# A nanobody against thiamine biosynthesis protein ThiS

The target was ThiS from Epsilonproteobacteria.

Target sequence: MLVCDGVNGMKKVWINGEEREFLDALTLLEMIESLGIMEKVMAAAVNTQIIKQAEWGAFIPKAGDRIELLQFVGGGER

Starting nanobody, numbered sequentially along the chain: EVQLQESGGGLVQAGGSLRLSCAASGSSISTYVIGWYRQAPGKQREVVAVIGISGRANYVDSVKGRFTISRDNAKNTVYLQMNSLKPEDTAVYYCNVYTGVPSGGGEWGKGTLVTVSS

The predicted pose of the binder on its target:
């Protein structure tokens, strides 16, 4: 059996139930930024553990992690 | 919407260098995470380098130490400096908004062909 997983330095994670494949070294902050929702995210959890916003830039999700992003969804803009 | 156009490809001998450009129009590149991708004949398009909003660069293993991604927000452009090129780097290179899905975050451009001989 050949081992092909992770040879490119990529990892698969789940974000709000959708699978995505990111470079291994991407931080949680960079993942949130890539989705274009940084201004909307109120809270982030990885495998049910809340990650404080100050920690997003140092937190590197692992392959298989389940990321839940709680977004500001009120009808309000101002 | 942001429109991205690739340029800078060409024919180069193994060991050589090229610098690719990803010029943005329609809106500022400064708020996007940008990836460089490549597609070799008969293969799926794959990301090779990603640059975050802060300018932090990330690479797949096969190009680490050889490729450098950078951004110049004042010129609305992202670059890929490719050094120590190998025949296996031969591909059409594309840039796109990076979101962690194969389809990319925006529309694909025509790309720029890089051919590495010998």

All structures and changes in binding came from computation, not measurement.

## V33L and T99E

With V33L and T99E, the nanobody was predicted to rank alongside the starting design, which remained the baseline. In CDR1, V33 had rested against target helix residues E33 and S34, and the longer leucine also reached E30. In CDR3, position 99 gave up its backbone hydrogen bond to target R20. Nearby, binder Y98 and G100 lost their bonds to target E21, and V101 lost its contact with target R20. Extra packing may have offset a loosened CDR3.

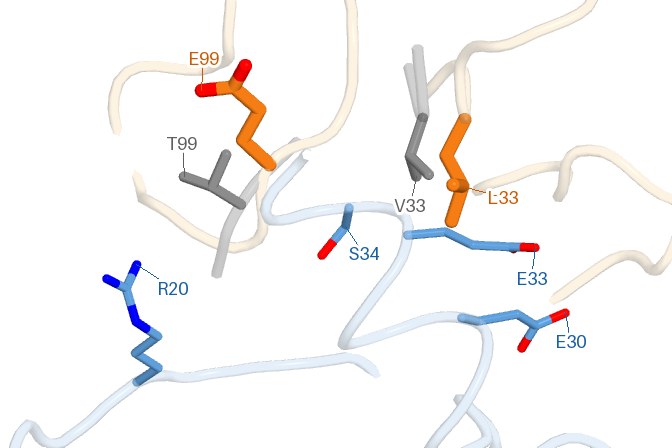
V33L and T99E beside target R20, E30, E33 and S34, with old side chains gray, new ones orange and target residues blue. Throughout, dashed lines are the polar contacts of just the one model drawn; the text follows the consensus of the predictions, so the two can differ.

## I53A and G100I

In the I53A/G100I mutant, the modelled interaction was greatly weakened. Binder I53, in CDR2, had lain against target E33, while G100 had formed a hydrogen bond between its backbone and that of target E21. No reliable bound structure emerged. Alanine may have removed useful packing, or a branched side chain at 100 may have held the backbones apart.

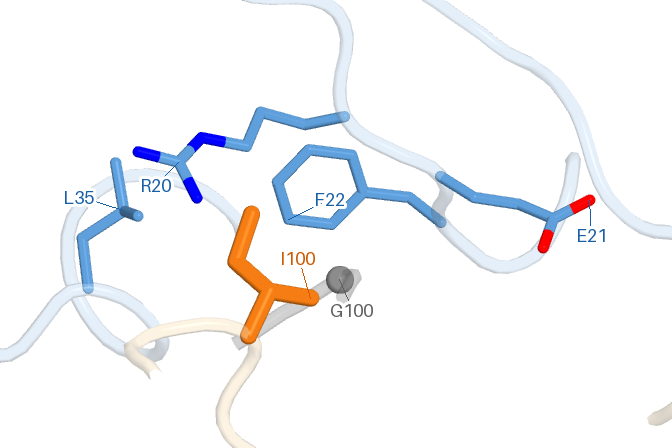
G100I with target R20, E21, F22 and L35.

## G52A and N58A

The G52A/N58A mutant's predicted affinity rose above the baseline, and both CDR2 replacements were carried forward. G52 had made no stable contact, whereas alanine met target E30. Shortening N58 kept its contact with target L23 but gave up L26, and binder R56 stopped packing against target E30 while retaining their salt bridge. The added methyl may have filled a gap, or removing a polar amide may have suited the leucine surface.

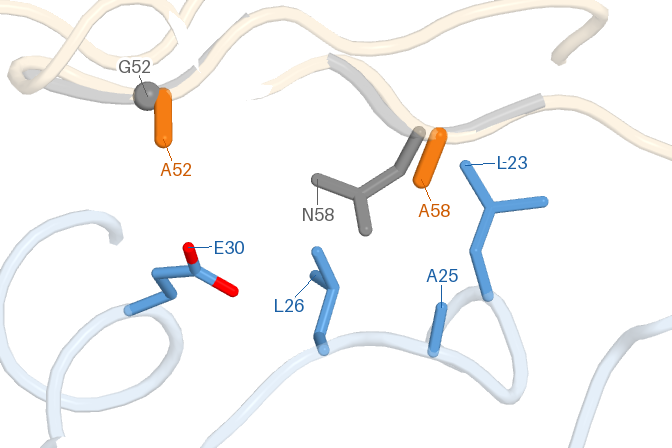
G52A and N58A near target L23, A25, L26 and E30.

## V50I and V101G

For V50I with V101G, the prediction was weaker binding, and the baseline stood. In CDR2, isoleucine added target L26 to the L23 contact that valine had made. Glycine at 101, however, only grazed target R20 and E21, where valine had leaned on R20. That loss may have outweighed any benefit from the larger residue at 50.

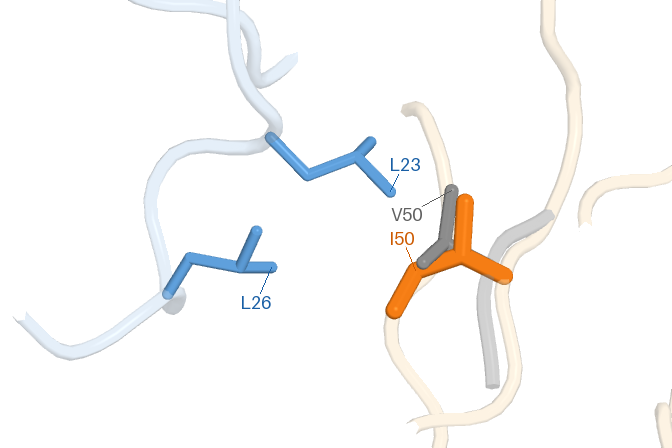
V50I beside target L23 and L26.

## T99Q and G100V

If tested, T99Q with G100V was expected to finish far behind the baseline. Binder T99 and G100 had used their backbones to bond to target strand residues R20 and E21, and the mutant could not be placed with confidence. Glycine tolerates tight spaces and unusual backbone angles, so valine was a plausible culprit, though glutamine could have contributed.

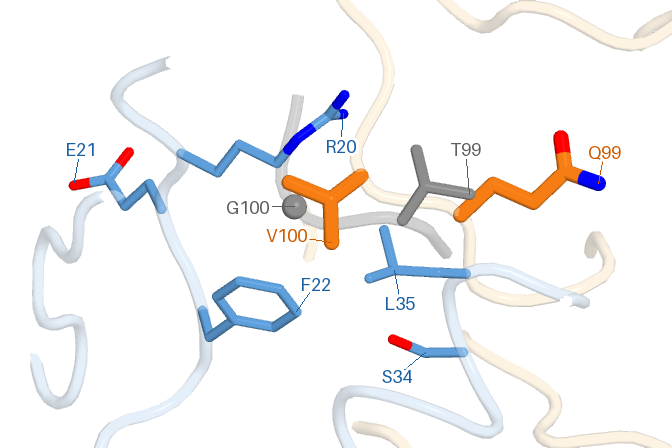
T99Q and G100V with target R20, E21, F22, S34 and L35.

## Y98N and T99V

Introduced into the baseline, Y98N and T99V severely impaired computed binding. Binder Y98 had hydrogen-bonded to the target backbone at E21 and L23 and nestled against F22 and L26, while T99 had bonded to target R20. The mutant's binding mode was uncertain. Valine is close to threonine in shape, so the missing aromatic ring seemed the likelier cause.

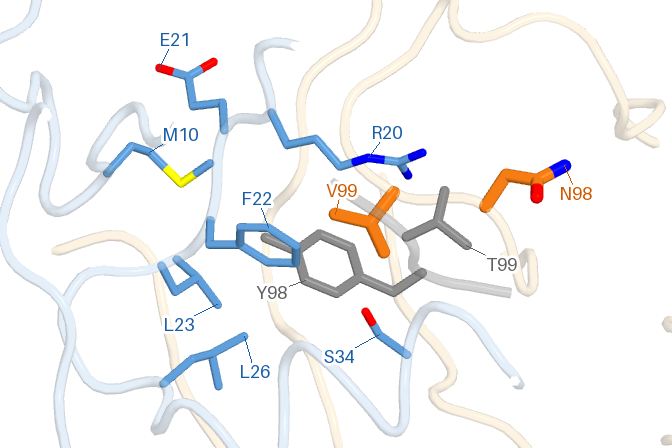
Y98N and T99V, overlaid on the baseline pose, near target R20, E21, F22, L23 and L26.

## V33P and I53V

With V33P and I53V, the nanobody was predicted to rank far below the baseline. Proline kept the contact with target S34 but lost E33, which binder residue 53 still touched as valine. So small a contact change hardly explained the drop. Proline's constrained backbone may have distorted CDR1.

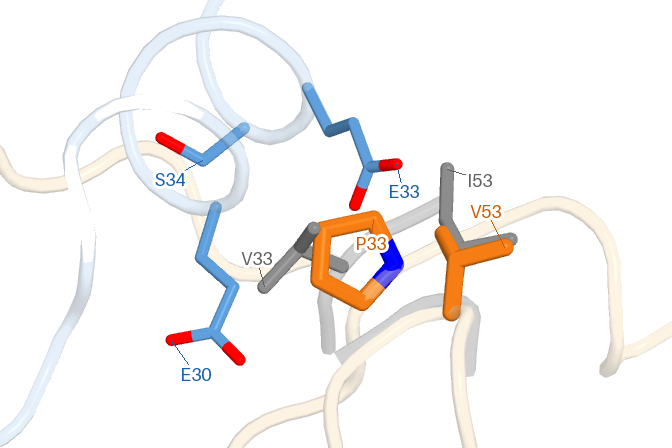
V33P and I53V against target E30, E33 and S34.

## Y98K and G100I

In the Y98K/G100I mutant, the computed interaction was much weaker, and no convincing complex formed. Lysine put a flexible, charged chain where a ring had met target F22 and L26. Isoleucine added bulk where glycine had bonded to the target backbone at E21. Either could have dislodged CDR3.

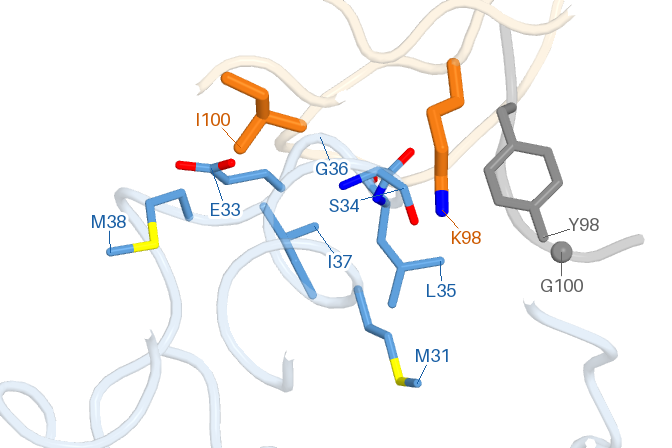
Y98K and G100I, overlaid on the baseline pose, with target residues including E33, S34, L35 and I37.

## R56G and Y98F

The R56G/Y98F mutant's predicted affinity sank far below the baseline. Glycine removed the CDR2 arginine that had formed a salt bridge with target E30 and a hydrogen bond to the backbone of A25. Phenylalanine kept the ring at 98 but lacked the hydroxyl suited to bonding with target E21 and L23. With two replacements and no dependable structure, the loss could not be apportioned.

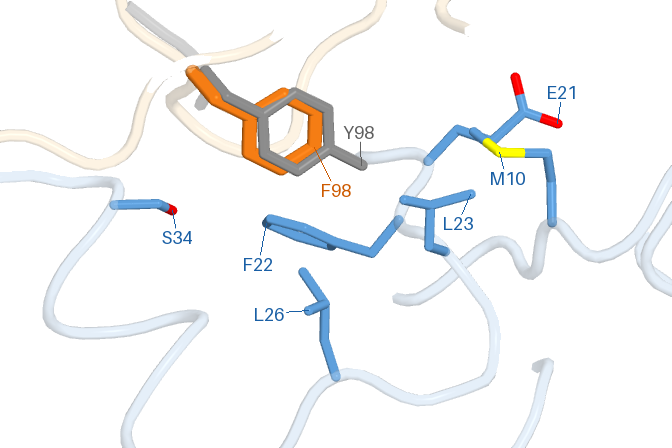
Y98F, overlaid on the baseline pose, near target E21, F22, L23 and L26.

## A52K and G100Y

For A52K with G100Y, the computed verdict was far poorer binding, with no well-defined placement. Binder A52 had touched target E30, and G100 had bonded to target E21. Although lysine could in principle pair with that E30, both replacements put large side chains where there may have been room only for small ones.

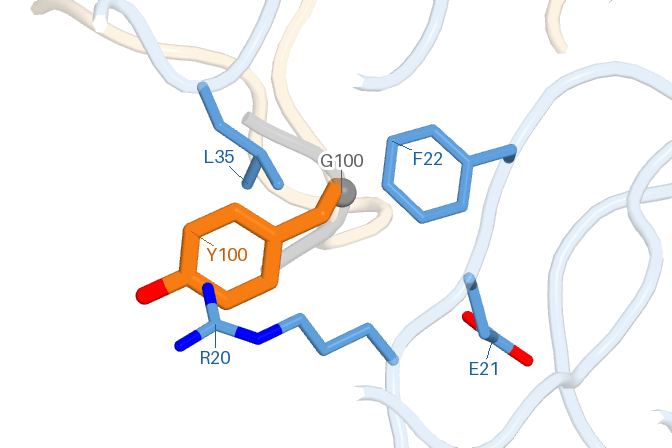
G100Y beside target R20, E21, F22 and L35.

## Y59H, Y98F and G104E

In a test, the Y59H/Y98F/G104E mutant was expected to come out ahead, and it became the baseline. In CDR3, G104 had lacked a lasting contact, but glutamate formed a salt bridge with target R20, despite the like charge of nearby E18. F98 gave up tyrosine's hydrogen bonds and lay against target F22 and L23. Binder V47 gained contact with target L23, and binder V50 with L26. Position 59 in CDR2 only brushed target L23, before and after.

The salt bridge and broader packing were plausible sources of the gain. Because phenylalanine was tolerated here, the earlier R56G/Y98F result now pointed toward the missing arginine.

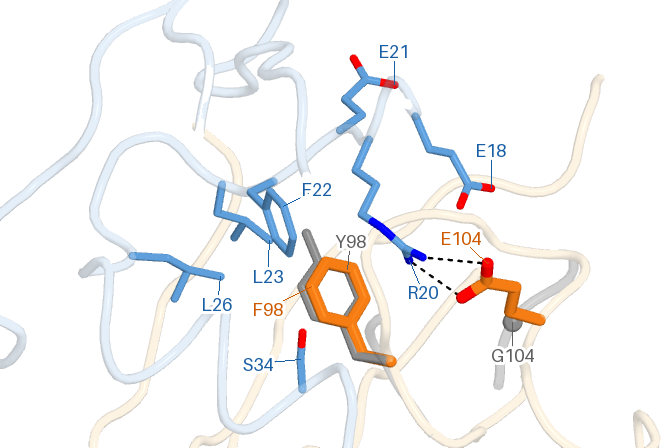
Y98F and G104E with target E18, R20, F22, L23 and their neighbours.

## R56K and F98P

Swapped into the baseline, R56K and F98P sharply reduced predicted binding and left the complex unresolved. Lysine retained the charge but may not have reproduced arginine's hold on both target A25 and E30. Proline removed the aromatic surface that had met target F22 and L23, and may also have bent CDR3.

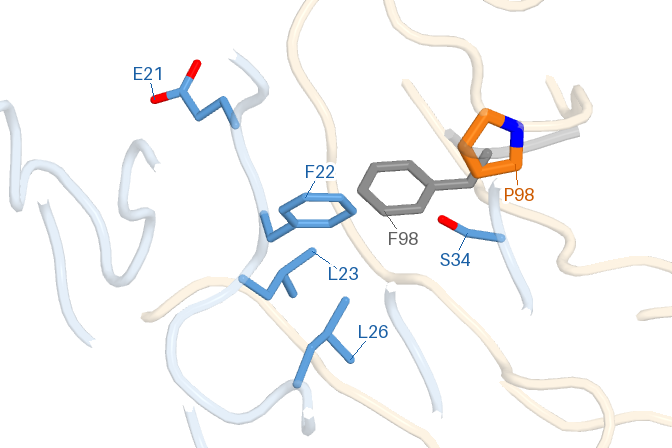
F98P, overlaid on the baseline pose, near target E21, F22, L23 and L26.

## T99E and G100D

With T99E and G100D, the nanobody fell far below the baseline in predicted binding. The old residues had bonded through their backbones to target R20 and E21, but the new contacts could not be established. T99E had appeared in a neutral pair earlier, so suspicion fell on aspartate, which added bulk and negative charge near target E21.

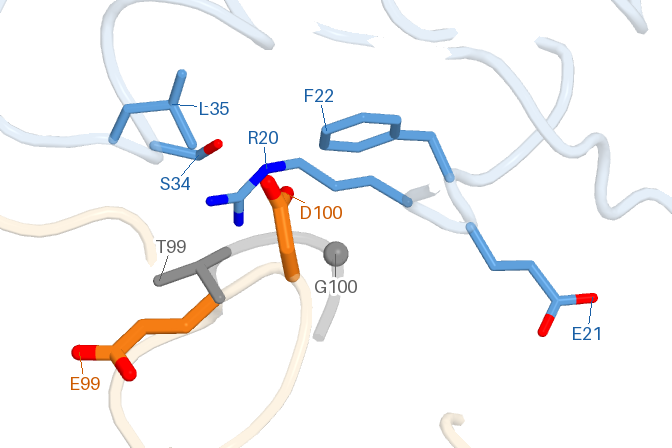
T99E and G100D, overlaid on the baseline pose, near target R20, E21 and F22.

## I29V and I53L

In the I29V/I53L mutant, the modelled interaction was strengthened, and both replacements joined the baseline. Position 29 in CDR1 made no persistent target contact in either form, and residue 53 still lay against target E33. The contacts therefore did not explain the gain. Leucine may have fitted the helix better, or valine may have acted through loop shape.

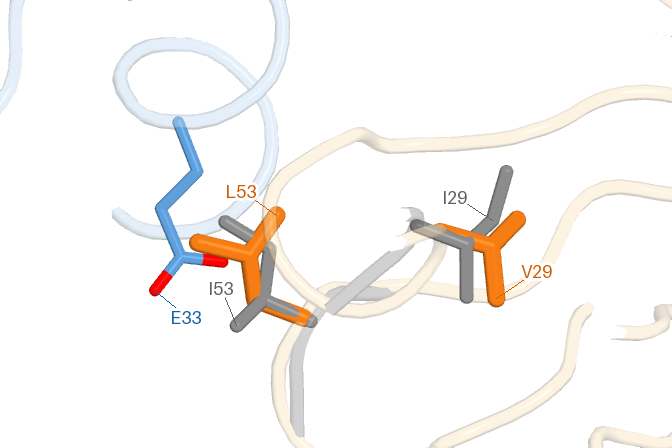
I29V and I53L with target E33.

## F98Y and E104S

The F98Y/E104S mutant's predicted affinity dropped below the baseline. Tyrosine regained its hydrogen bonds to the target backbone at E21 and L23 and added contact with L26, while serine lost the salt bridge to target R20. The result suggested that the charge pair mattered more than the hydroxyl, although burying that hydroxyl may have carried its own cost.

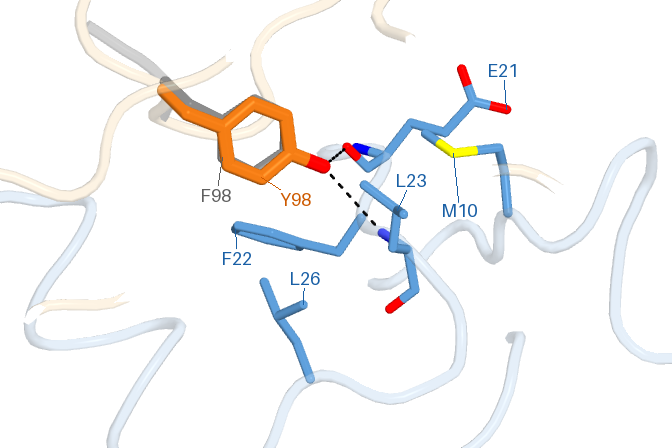
F98Y among target M10, E21, F22, L23 and L26.

## L53H and G100M

For L53H with G100M, the prediction was much weaker binding, without a trustworthy structure. Histidine put a polar ring where leucine had met target E33, and methionine replaced the glycine bonded to target E21. The result fitted a need for glycine at 100, though that position was never changed alone.

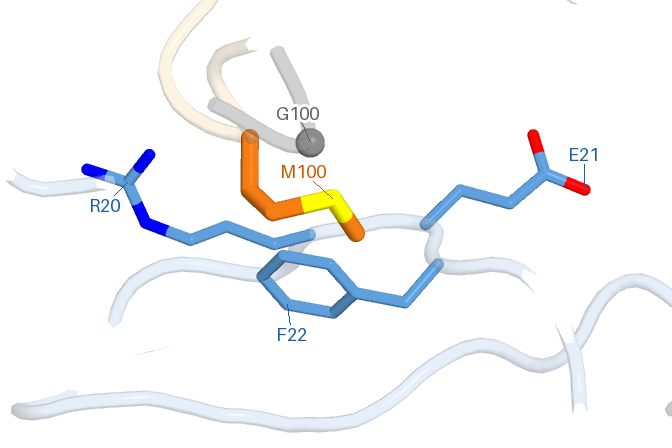
G100M, overlaid on the baseline pose, beside target R20, E21 and F22.

## The final design

The best design carried I29V, G52A, I53L, N58A, Y59H, Y98F and G104E. It was predicted to bind far better than the starting nanobody, with a confidently modelled interface.

Final sequence: EVQLQESGGGLVQAGGSLRLSCAASGSSVSTYVIGWYRQAPGKQREVVAVIALSGRAAHVDSVKGRFTISRDNAKNTVYLQMNSLKPEDTAVYYCNVFTGVPSEGGEWGKGTLVTVSS

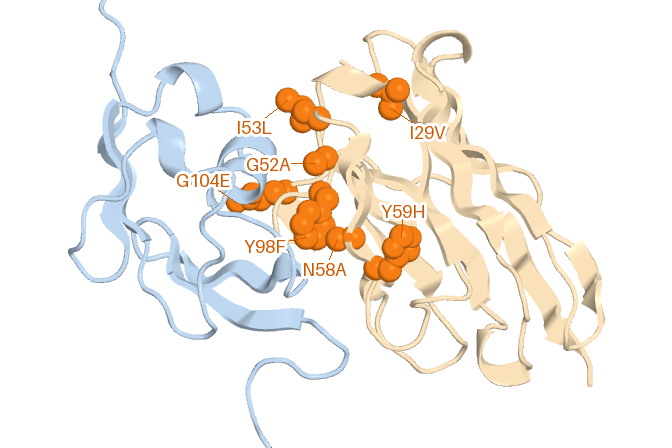
The final complex, with the target pale blue, the binder pale orange and side chains that differ from the start as orange spheres.

## What ThiS asked of a binder

Along the target strand, the predictions favored backbone hydrogen bonds from binder T99 and G100, flanked by an aromatic ring at 98 against target F22 and L23 and by valine at 101 against R20. They also favored glutamate at 104 as a partner for target R20.

At the target helix, they favored arginine at 56 and a small alanine at 52 against E30, with aliphatic binder residues at 33 and 53 against target E33. Binder V47, V50, A58 and V60 gave target L23 a nonpolar surround. Framework D61 and S62 hydrogen-bonded to target N8, but were never varied.

The predictions argued against replacing binder G100 or R56, removing the aromatic ring at 98, or putting proline at 33, since every mutant that did so suffered a large computed loss. All replacements came in groups, so these preferences for individual positions remained inferences.